The target was an ester cyclase from Pseudonocardiaceae: MSEENIELVRFVTEEGLNKGNLGFINDVFADDYEVHTAGLQLPKGPTAFKMAVEFWKRAFPDFTCGIQEMFAAGDLVGLRFRTTGTHTGPLMWMPPTHGTFVVEGVDLHRVRDGKVTESWISDDFPRILFELGIVEEPKPPVGAGGPPQGVAIPEAKAS

The starting design was a 64-residue minibinder: DWSKEELVFEYRMHKYFRDSLMKKYKNSTNKKFRKQLMKLIKEYDKGLKILMKEIKKKEKEEKQ

Structure prediction before any mutation:
Amino acid sequence: MSEENIELVRFVTEEGLNKGNLGFINDVFADDYEVHTAGLQLPKGPTAFKMAVEFWKRAFPDFTCGIQEMFAAGDLVGLRFRTTGTHTGPLMWMPPTHGTFVVEGVDLHRVRDGKVTESWISDDFPRILFELGIVEEPKPPVGAGGPPQGVAIPEAKAS
Amino acid sequence: DWSKEELVFEYRMHKYFRDSLMKKYKNSTNKKFRKQLMKLIKEYDKGLKILMKEIKKKEKEEKQ
């Protein structure tokens, strides 16, 4: 049921991502598990999760995905998160900066027969480079942060 | 000593970061920002070349 699916995704997040425990991955991820994200092709199966955890924990041993909200709809589980870490290990070719990061986002997971079968990752993880101060983003001009097009209060001004 | 699979994963992560920076580079007109981005992109390109050489080395070892 949807509550069981939420608890499975919570378990994977806390035990796998946050604690780095990988002994359960073959019990929890489908053999053909797929991860969908723009611009990144990951291996199929539980290995995708294992290698991702190992990659992030190497650079950020205190890497923590803070669960903000979870919801279920059918076999889908949504997860809004706030991930933090301290750059105390090597990140690819970069030595530790000792900076900290905060990255927020939403992931979507499909759970069938008690296993995670698909994940849609729409996070901009390269944004970590900006959070660590490795690249400085220009600030928008004053007043440029007005509401997006289409955000309007309905009113009868068209007459 | 890294396995071929670990090298491929690193390659794909490098490319992911590099392509994201390139997208920001193409979408910006700020000259300072573009210089910072291109400096990083060039370092990622160097890393991608090194990783590809290591992947090819592993492929030869596995065929033996």

The binder's two helices lay across a largely hydrophobic site. Helix 1 ran from target L42, M51, F55 and R58 toward target F125, P126 and F130, while helix 2 covered target M92, W93 and I134 to P138. All structures and outcomes here are model predictions, untested by experiment.

Each step edited the current lead, initially the starting design. Residues are the binder's unless marked as the target's.

## Step 1: positions 5, 6 and 9

E to S at position 5, E to D at 6 and F to M at 9 were predicted to destabilize the complex greatly. F9 had touched target L42, M51, A52 and F55. Methionine missed the last two, suggesting that a flexible chain filled this hydrophobic patch less well than a ring.

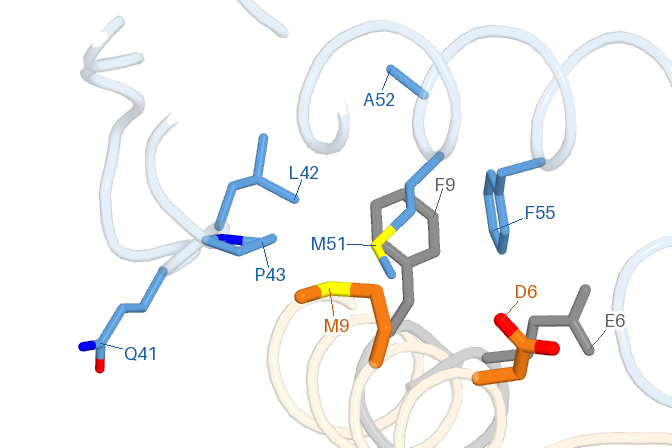
F to M at position 9 and E to D at 6, with old side chains gray, new ones orange and target residues, including L42, M51 and F55, blue. Dashes in these pictures mark polar contacts in a single prediction; the text goes by what most predictions agree on, which may be fewer bonds.

## Step 2: positions 9, 16 and 33

With F to L at position 9, Y to M at 16 and F to Y at 33, the design was far less likely to bind, by the model. Aromatic contacts on both helices were altered at once, and no reliable bound structure emerged to separate their effects.

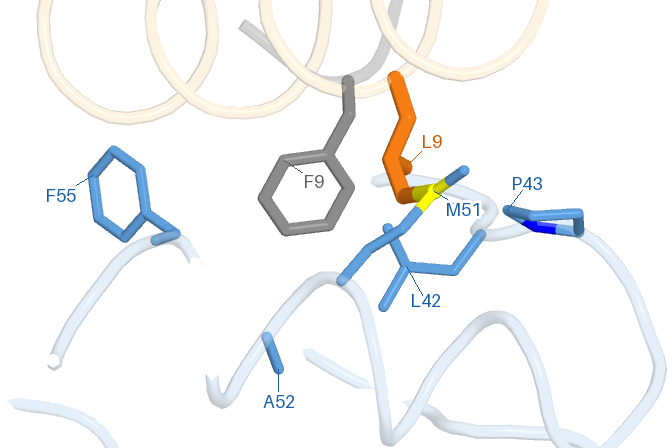
F to L at position 9, beside target L42, M51 and F55.

## Step 3: positions 16 and 30

Y to I at position 16 and N to D at 30 were expected to enhance affinity, and both were kept. I16 gave up tyrosine's hydrogen bond to the target D123 backbone but added target T37 and A38, so a compact, branched hydrophobe may suit that loop. D30, like N30, rested on target P138.

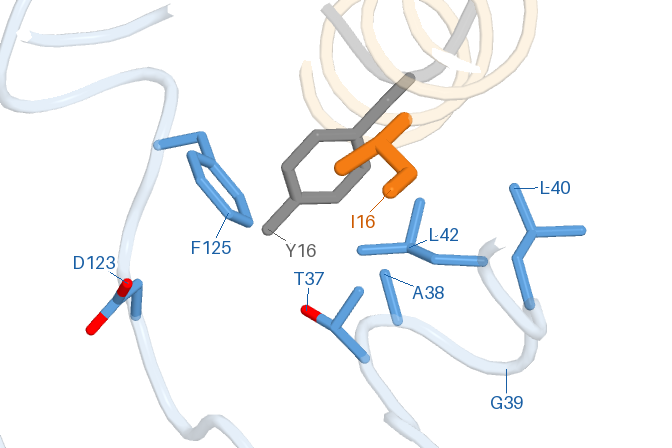
Y to I at position 16, near target T37, A38, L40 and D123.

## Step 4: positions 14, 44 and 46

Computed binding went up with H to Y at position 14, Y to F at 44 and K to E at 46, which all joined the current lead. Y14 reached target W93 as well as M92. F44 kept both and added target F125, perhaps fitting this nonpolar surface better without a hydroxyl. Position 46 made no lasting target contact.

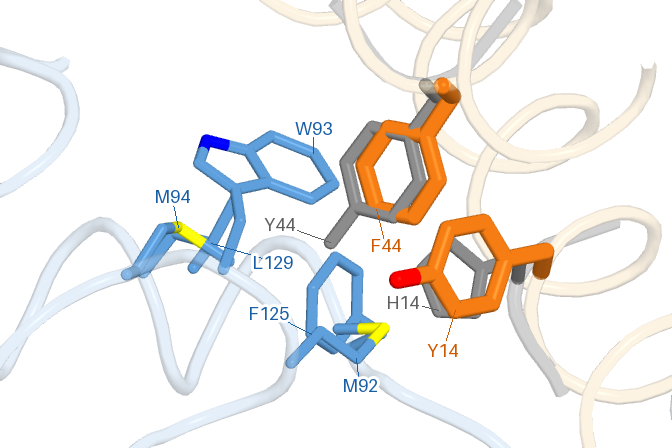
Y to F at position 44 and H to Y at 14, with target M92, W93 and F125.

## Step 5: positions 9, 40 and 44

F to Y at position 9, L to Q at 40 and F to W at 44 were predicted to be very harmful. The binder could not be placed with confidence. Added bulk or polarity at hydrophobic contacts was a plausible cause.

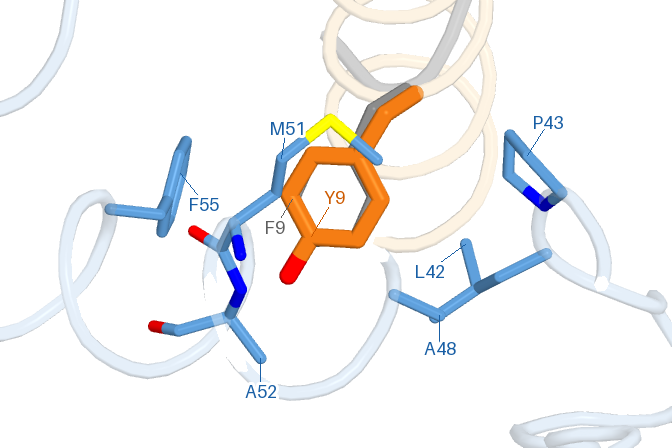
F to Y at position 9, laid onto the earlier design's pose beside target L42, M51 and F55.

## Step 6: positions 10 and 44

E to K at position 10 and F to D at 44 were expected to reduce affinity sharply. The salt bridge from E10 to target R58 became a pairing of positive charges. D44 only grazed target M92 and W93, where the ring had packed. Either loss could have contributed.

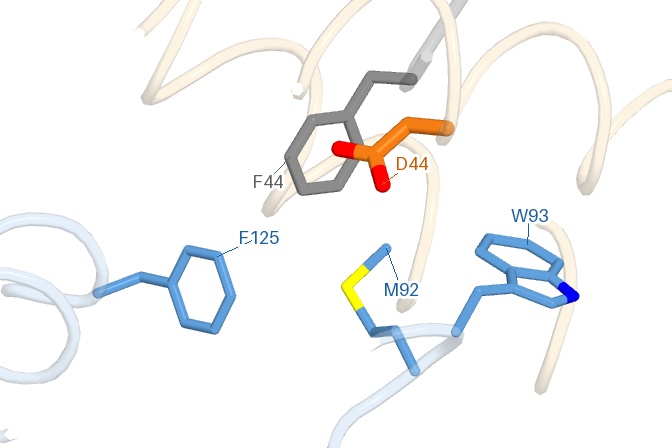
F to D at position 44, facing target M92, W93 and F125.

## Step 7: positions 9 and 37

After F to L at position 9 and L to M at 37, computed binding went down steeply. L9 kept target L42 and M51 but lost P43, A52 and F55. Position 37 only brushed target V135 either way, making the missing ring the likelier cause.

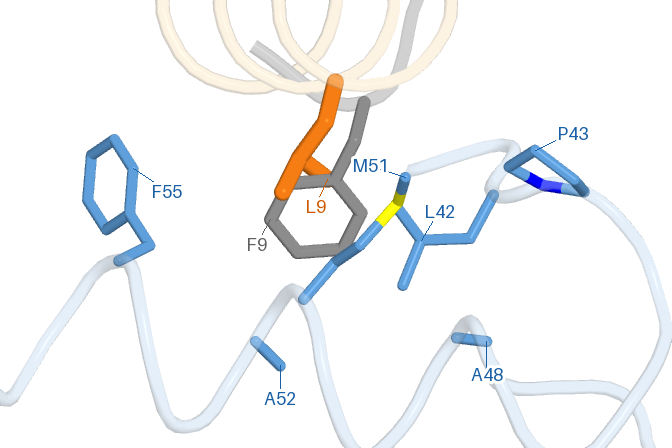
F to L at position 9, among target L42, P43, M51, A52 and F55.

## Step 8: positions 5, 12 and 14

E to D at position 5, R to V at 12 and Y to F at 14 were predicted to be harmless but were not kept. Hydrogen bonds to target T47 and Q41 disappeared, possibly offset by new packing on target P43 and L40. F14 held target M92 and W93 without a hydroxyl.

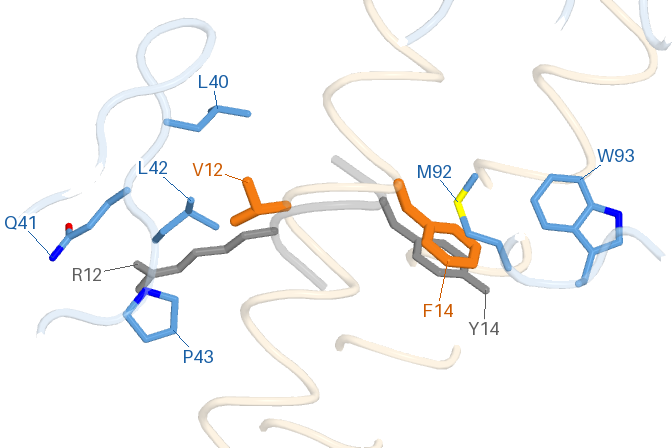
R to V at position 12 and Y to F at 14, with target L40, Q41, M92 and W93.

## Step 9: positions 12, 20 and 43

R to S at position 12, S to I at 20 and E to W at 43 were predicted to destabilize the complex severely. S12 still bonded to the target Q41 backbone, and I20 still touched target P126. W43 lost glutamate's hydrogen bond to target W93, one possible cause.

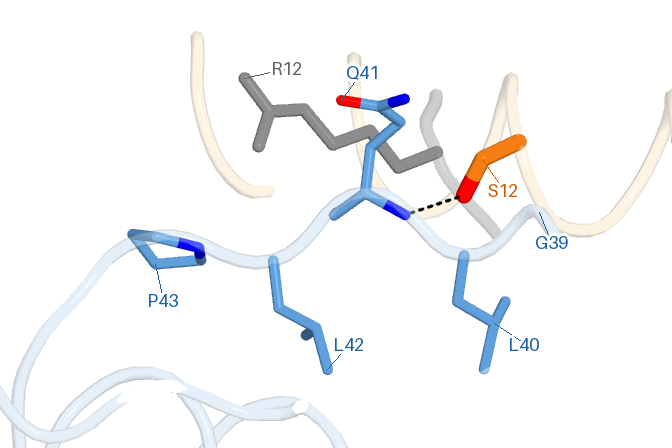
R to S at position 12, beside target L40, Q41 and L42.

## Step 10: positions 17, 21 and 43

F to P at position 17, L to Y at 21 and E to R at 43 made binding less likely, by the model. Proline lost target F55, W56 and M92 and may have strained helix 1. New hydrogen bonds from Y21 and R43 to the target backbone apparently did not compensate.

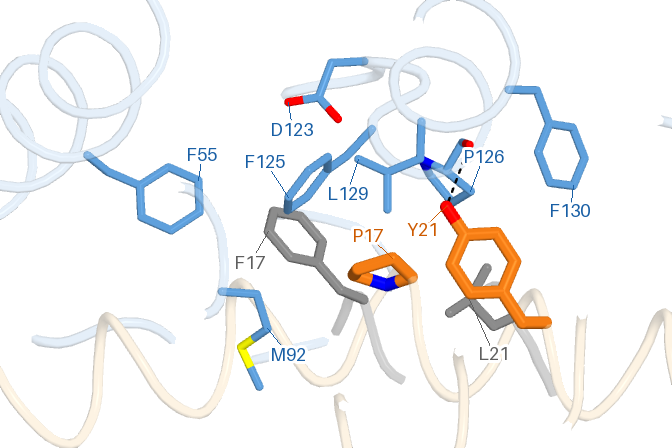
F to P at position 17 and L to Y at 21, near target F55, M92, P126 and F130.

## Step 11: positions 9 and 36

F to V at position 9 and Q to N at 36 were expected to reduce affinity greatly. Both replacements seemed too short. V9 missed target L42, A52 and F55, and N36 lost the hydrogen bond to the target E136 backbone.

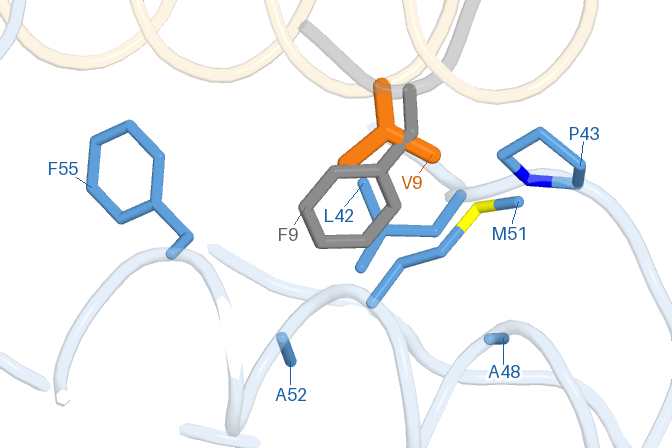
F to V at position 9, with target L42, A52 and F55.

## Step 12: positions 10, 37 and 44

Computed binding went far down with E to D at position 10, L to F at 37 and F to Y at 44. The contacts did not clearly explain this. D10 kept the salt bridge to target R58, F37 gained packing on target F130 and V135, and Y44 retained its neighbours, although its hydroxyl may have suited them poorly.

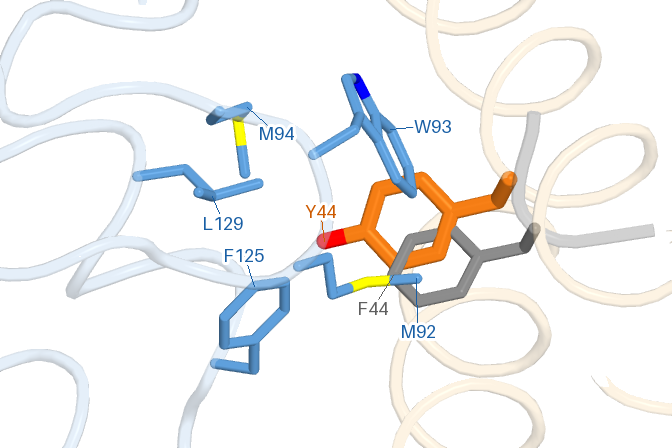
F to Y at position 44, against target M92, W93 and F125.

## Step 13: positions 5, 9 and 40

E to Q at position 5, F to K at 9 and L to E at 40 left the design much less likely to bind, by the model. No dependable complex was obtained. Placing charges against hydrophobic surfaces, at positions 9 and 40, was probably costly.

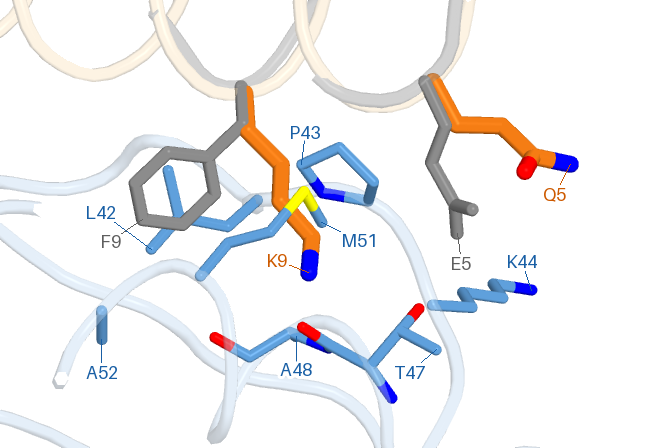
F to K at position 9 and E to Q at 5, laid onto the earlier design's pose near target L42, T47 and M51.

## Step 14: positions 9 and 33

F to V at position 9 and F to L at 33 were predicted to be harmful. V9 again reached only target P43 and M51, while L33 lost target V135 and E137. The contacts did not reveal why the penalty was milder than in step 11.

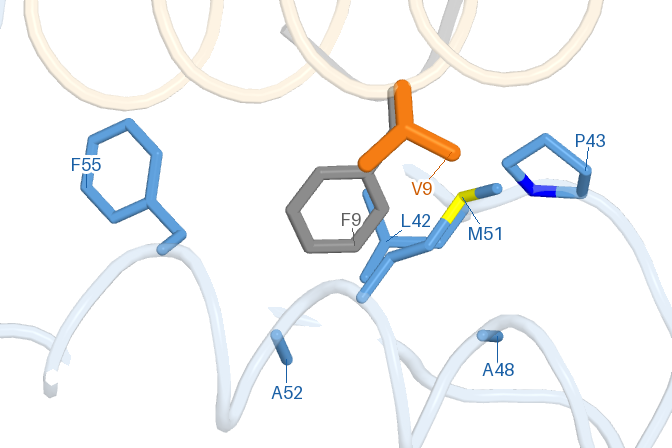
F to V at position 9, beside target P43, M51 and F55.

## Step 15: positions 30 and 43

A large reduction in affinity was expected from D to S at position 30 and E to W at 43. S30 had little contact with target P138. W43 again lacked the hydrogen bond to target W93, and F44 lost target W93 and F125, suggesting that the bulky indole disturbed its neighbour.

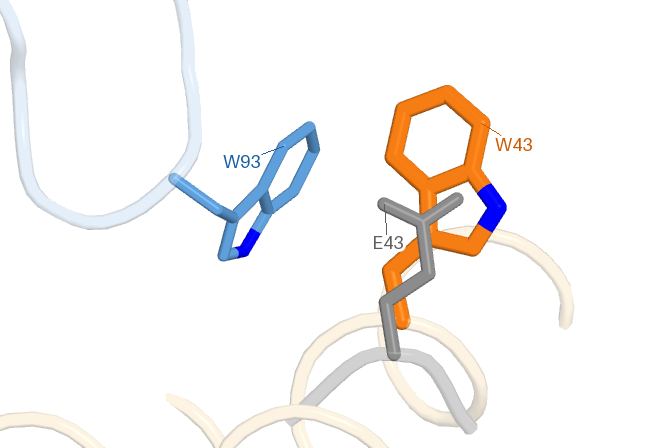
E to W at position 43, next to target W93.

## Step 16: positions 20 and 47

S to Y at position 20 and G to Q at 47 were predicted to stabilize the complex and entered the current lead. Serine had touched only target P126. Tyrosine also packed against target D124, R127 and F130 and hydrogen-bonded to that aspartate, matching a mixed polar and nonpolar surface. Q47 reached target W93, which glycine had not, so both edits may have helped.

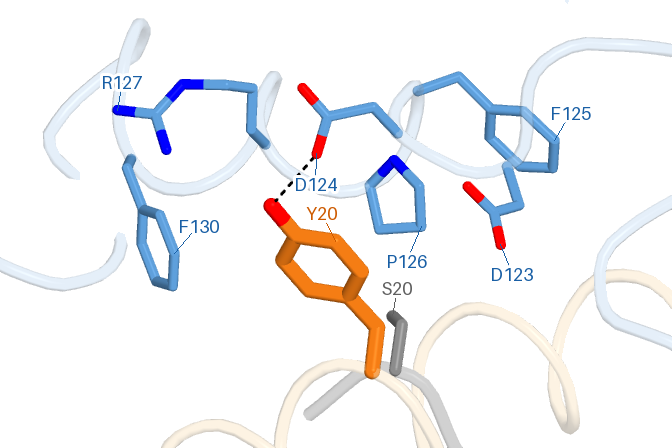
S to Y at position 20, among target D124, P126, R127 and F130.

## Step 17: positions 17 and 33

F to W at position 17 and F to Y at 33 left computed binding about level and were not adopted. W17 gained target L91 and I128 but lost F55, and Y33 lost target V135. These changes may have cancelled out.

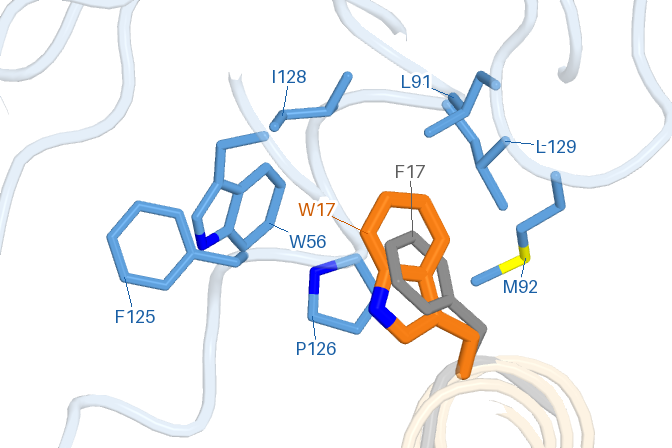
F to W at position 17, with target W56, L91, F125 and I128.

## Step 18: positions 43 and 47

E to W at position 43 and Q to I at 47 were predicted to be highly harmful. Both new residues touched target W93, but its hydrogen bond with E43 and its packing with the binder's L40 and F44 were lost. Every W43 variant lacked that bond, suggesting that it mattered.

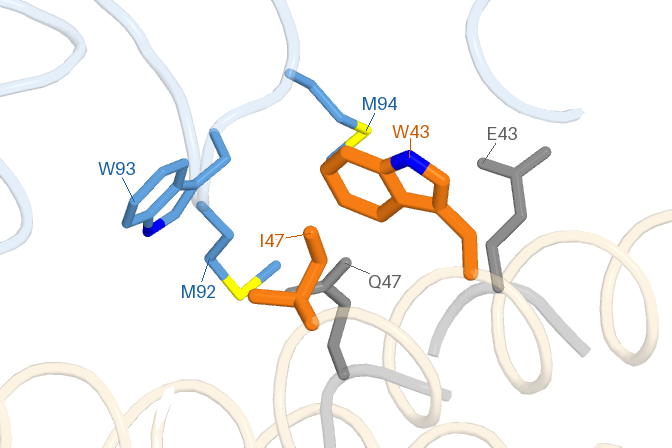
E to W at position 43 and Q to I at 47, beside target M92, W93 and M94.

## Step 19: positions 6 and 14

E to Q at position 6 and Y to H at 14 were expected to leave affinity about unchanged, and the current lead stayed. Q6 removed a negative charge near target E54, and H14 kept target M92 and W93, suggesting that tyrosine was not essential there.

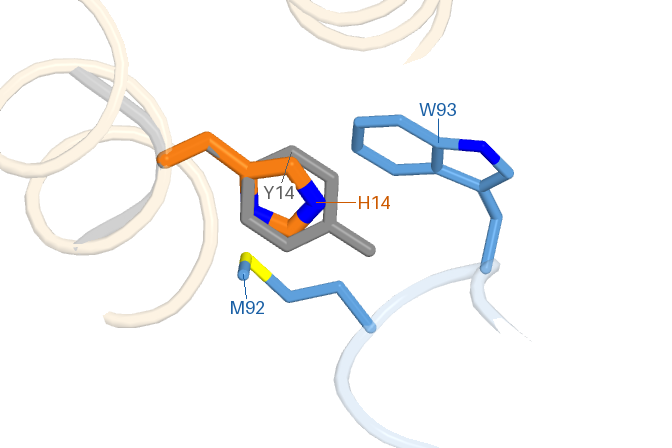
Y to H at position 14, facing target M92 and W93.

## The final design and the target's preferences

The best design came from step 16: DWSKEELVFEYRMYKIFRDYLMKKYKNSTDKKFRKQLMKLIKEFDEQLKILMKEIKKKEKEEKQ

It carried Y14, I16, Y20, D30, F44, E46 and Q47, and its computed binding was far above that of the starting design.

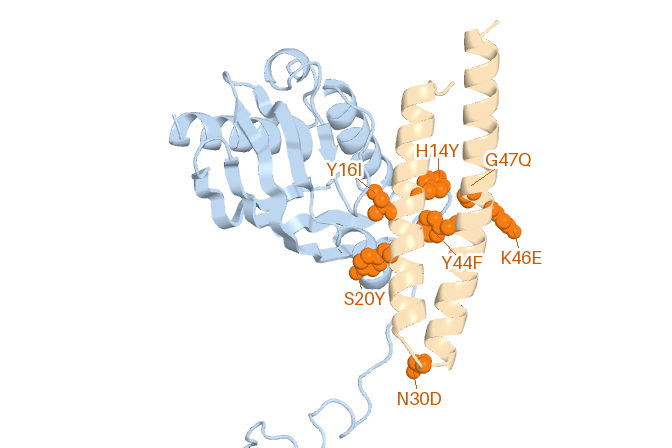
The final complex, with the target pale blue, the binder pale orange and side chains that differ from the start as orange spheres.

Because edits always came in groups, preferences at single positions remained inferences. The predictions favored an aromatic framework: F9 against target L42, M51, A52 and F55; a large ring at 17 against target W56, M92 and F125; a ring at 33 against target F130 and P138; and F44 against target M92 and W93. They also favored a branched hydrophobe at 16 and tyrosine at 20.

The polar contacts in the favored design were E10 with target R58, D30 resting on target P138, Q36 with the target E136 backbone, and E43 with target W93, which Q47 also touched. Position 14 tolerated Y, F or H. The predictions disfavored designs that replaced F9, even with another hydrophobe, or that carried proline at 17, tryptophan at 43, lysine at 10, or charges against the hydrophobic patches.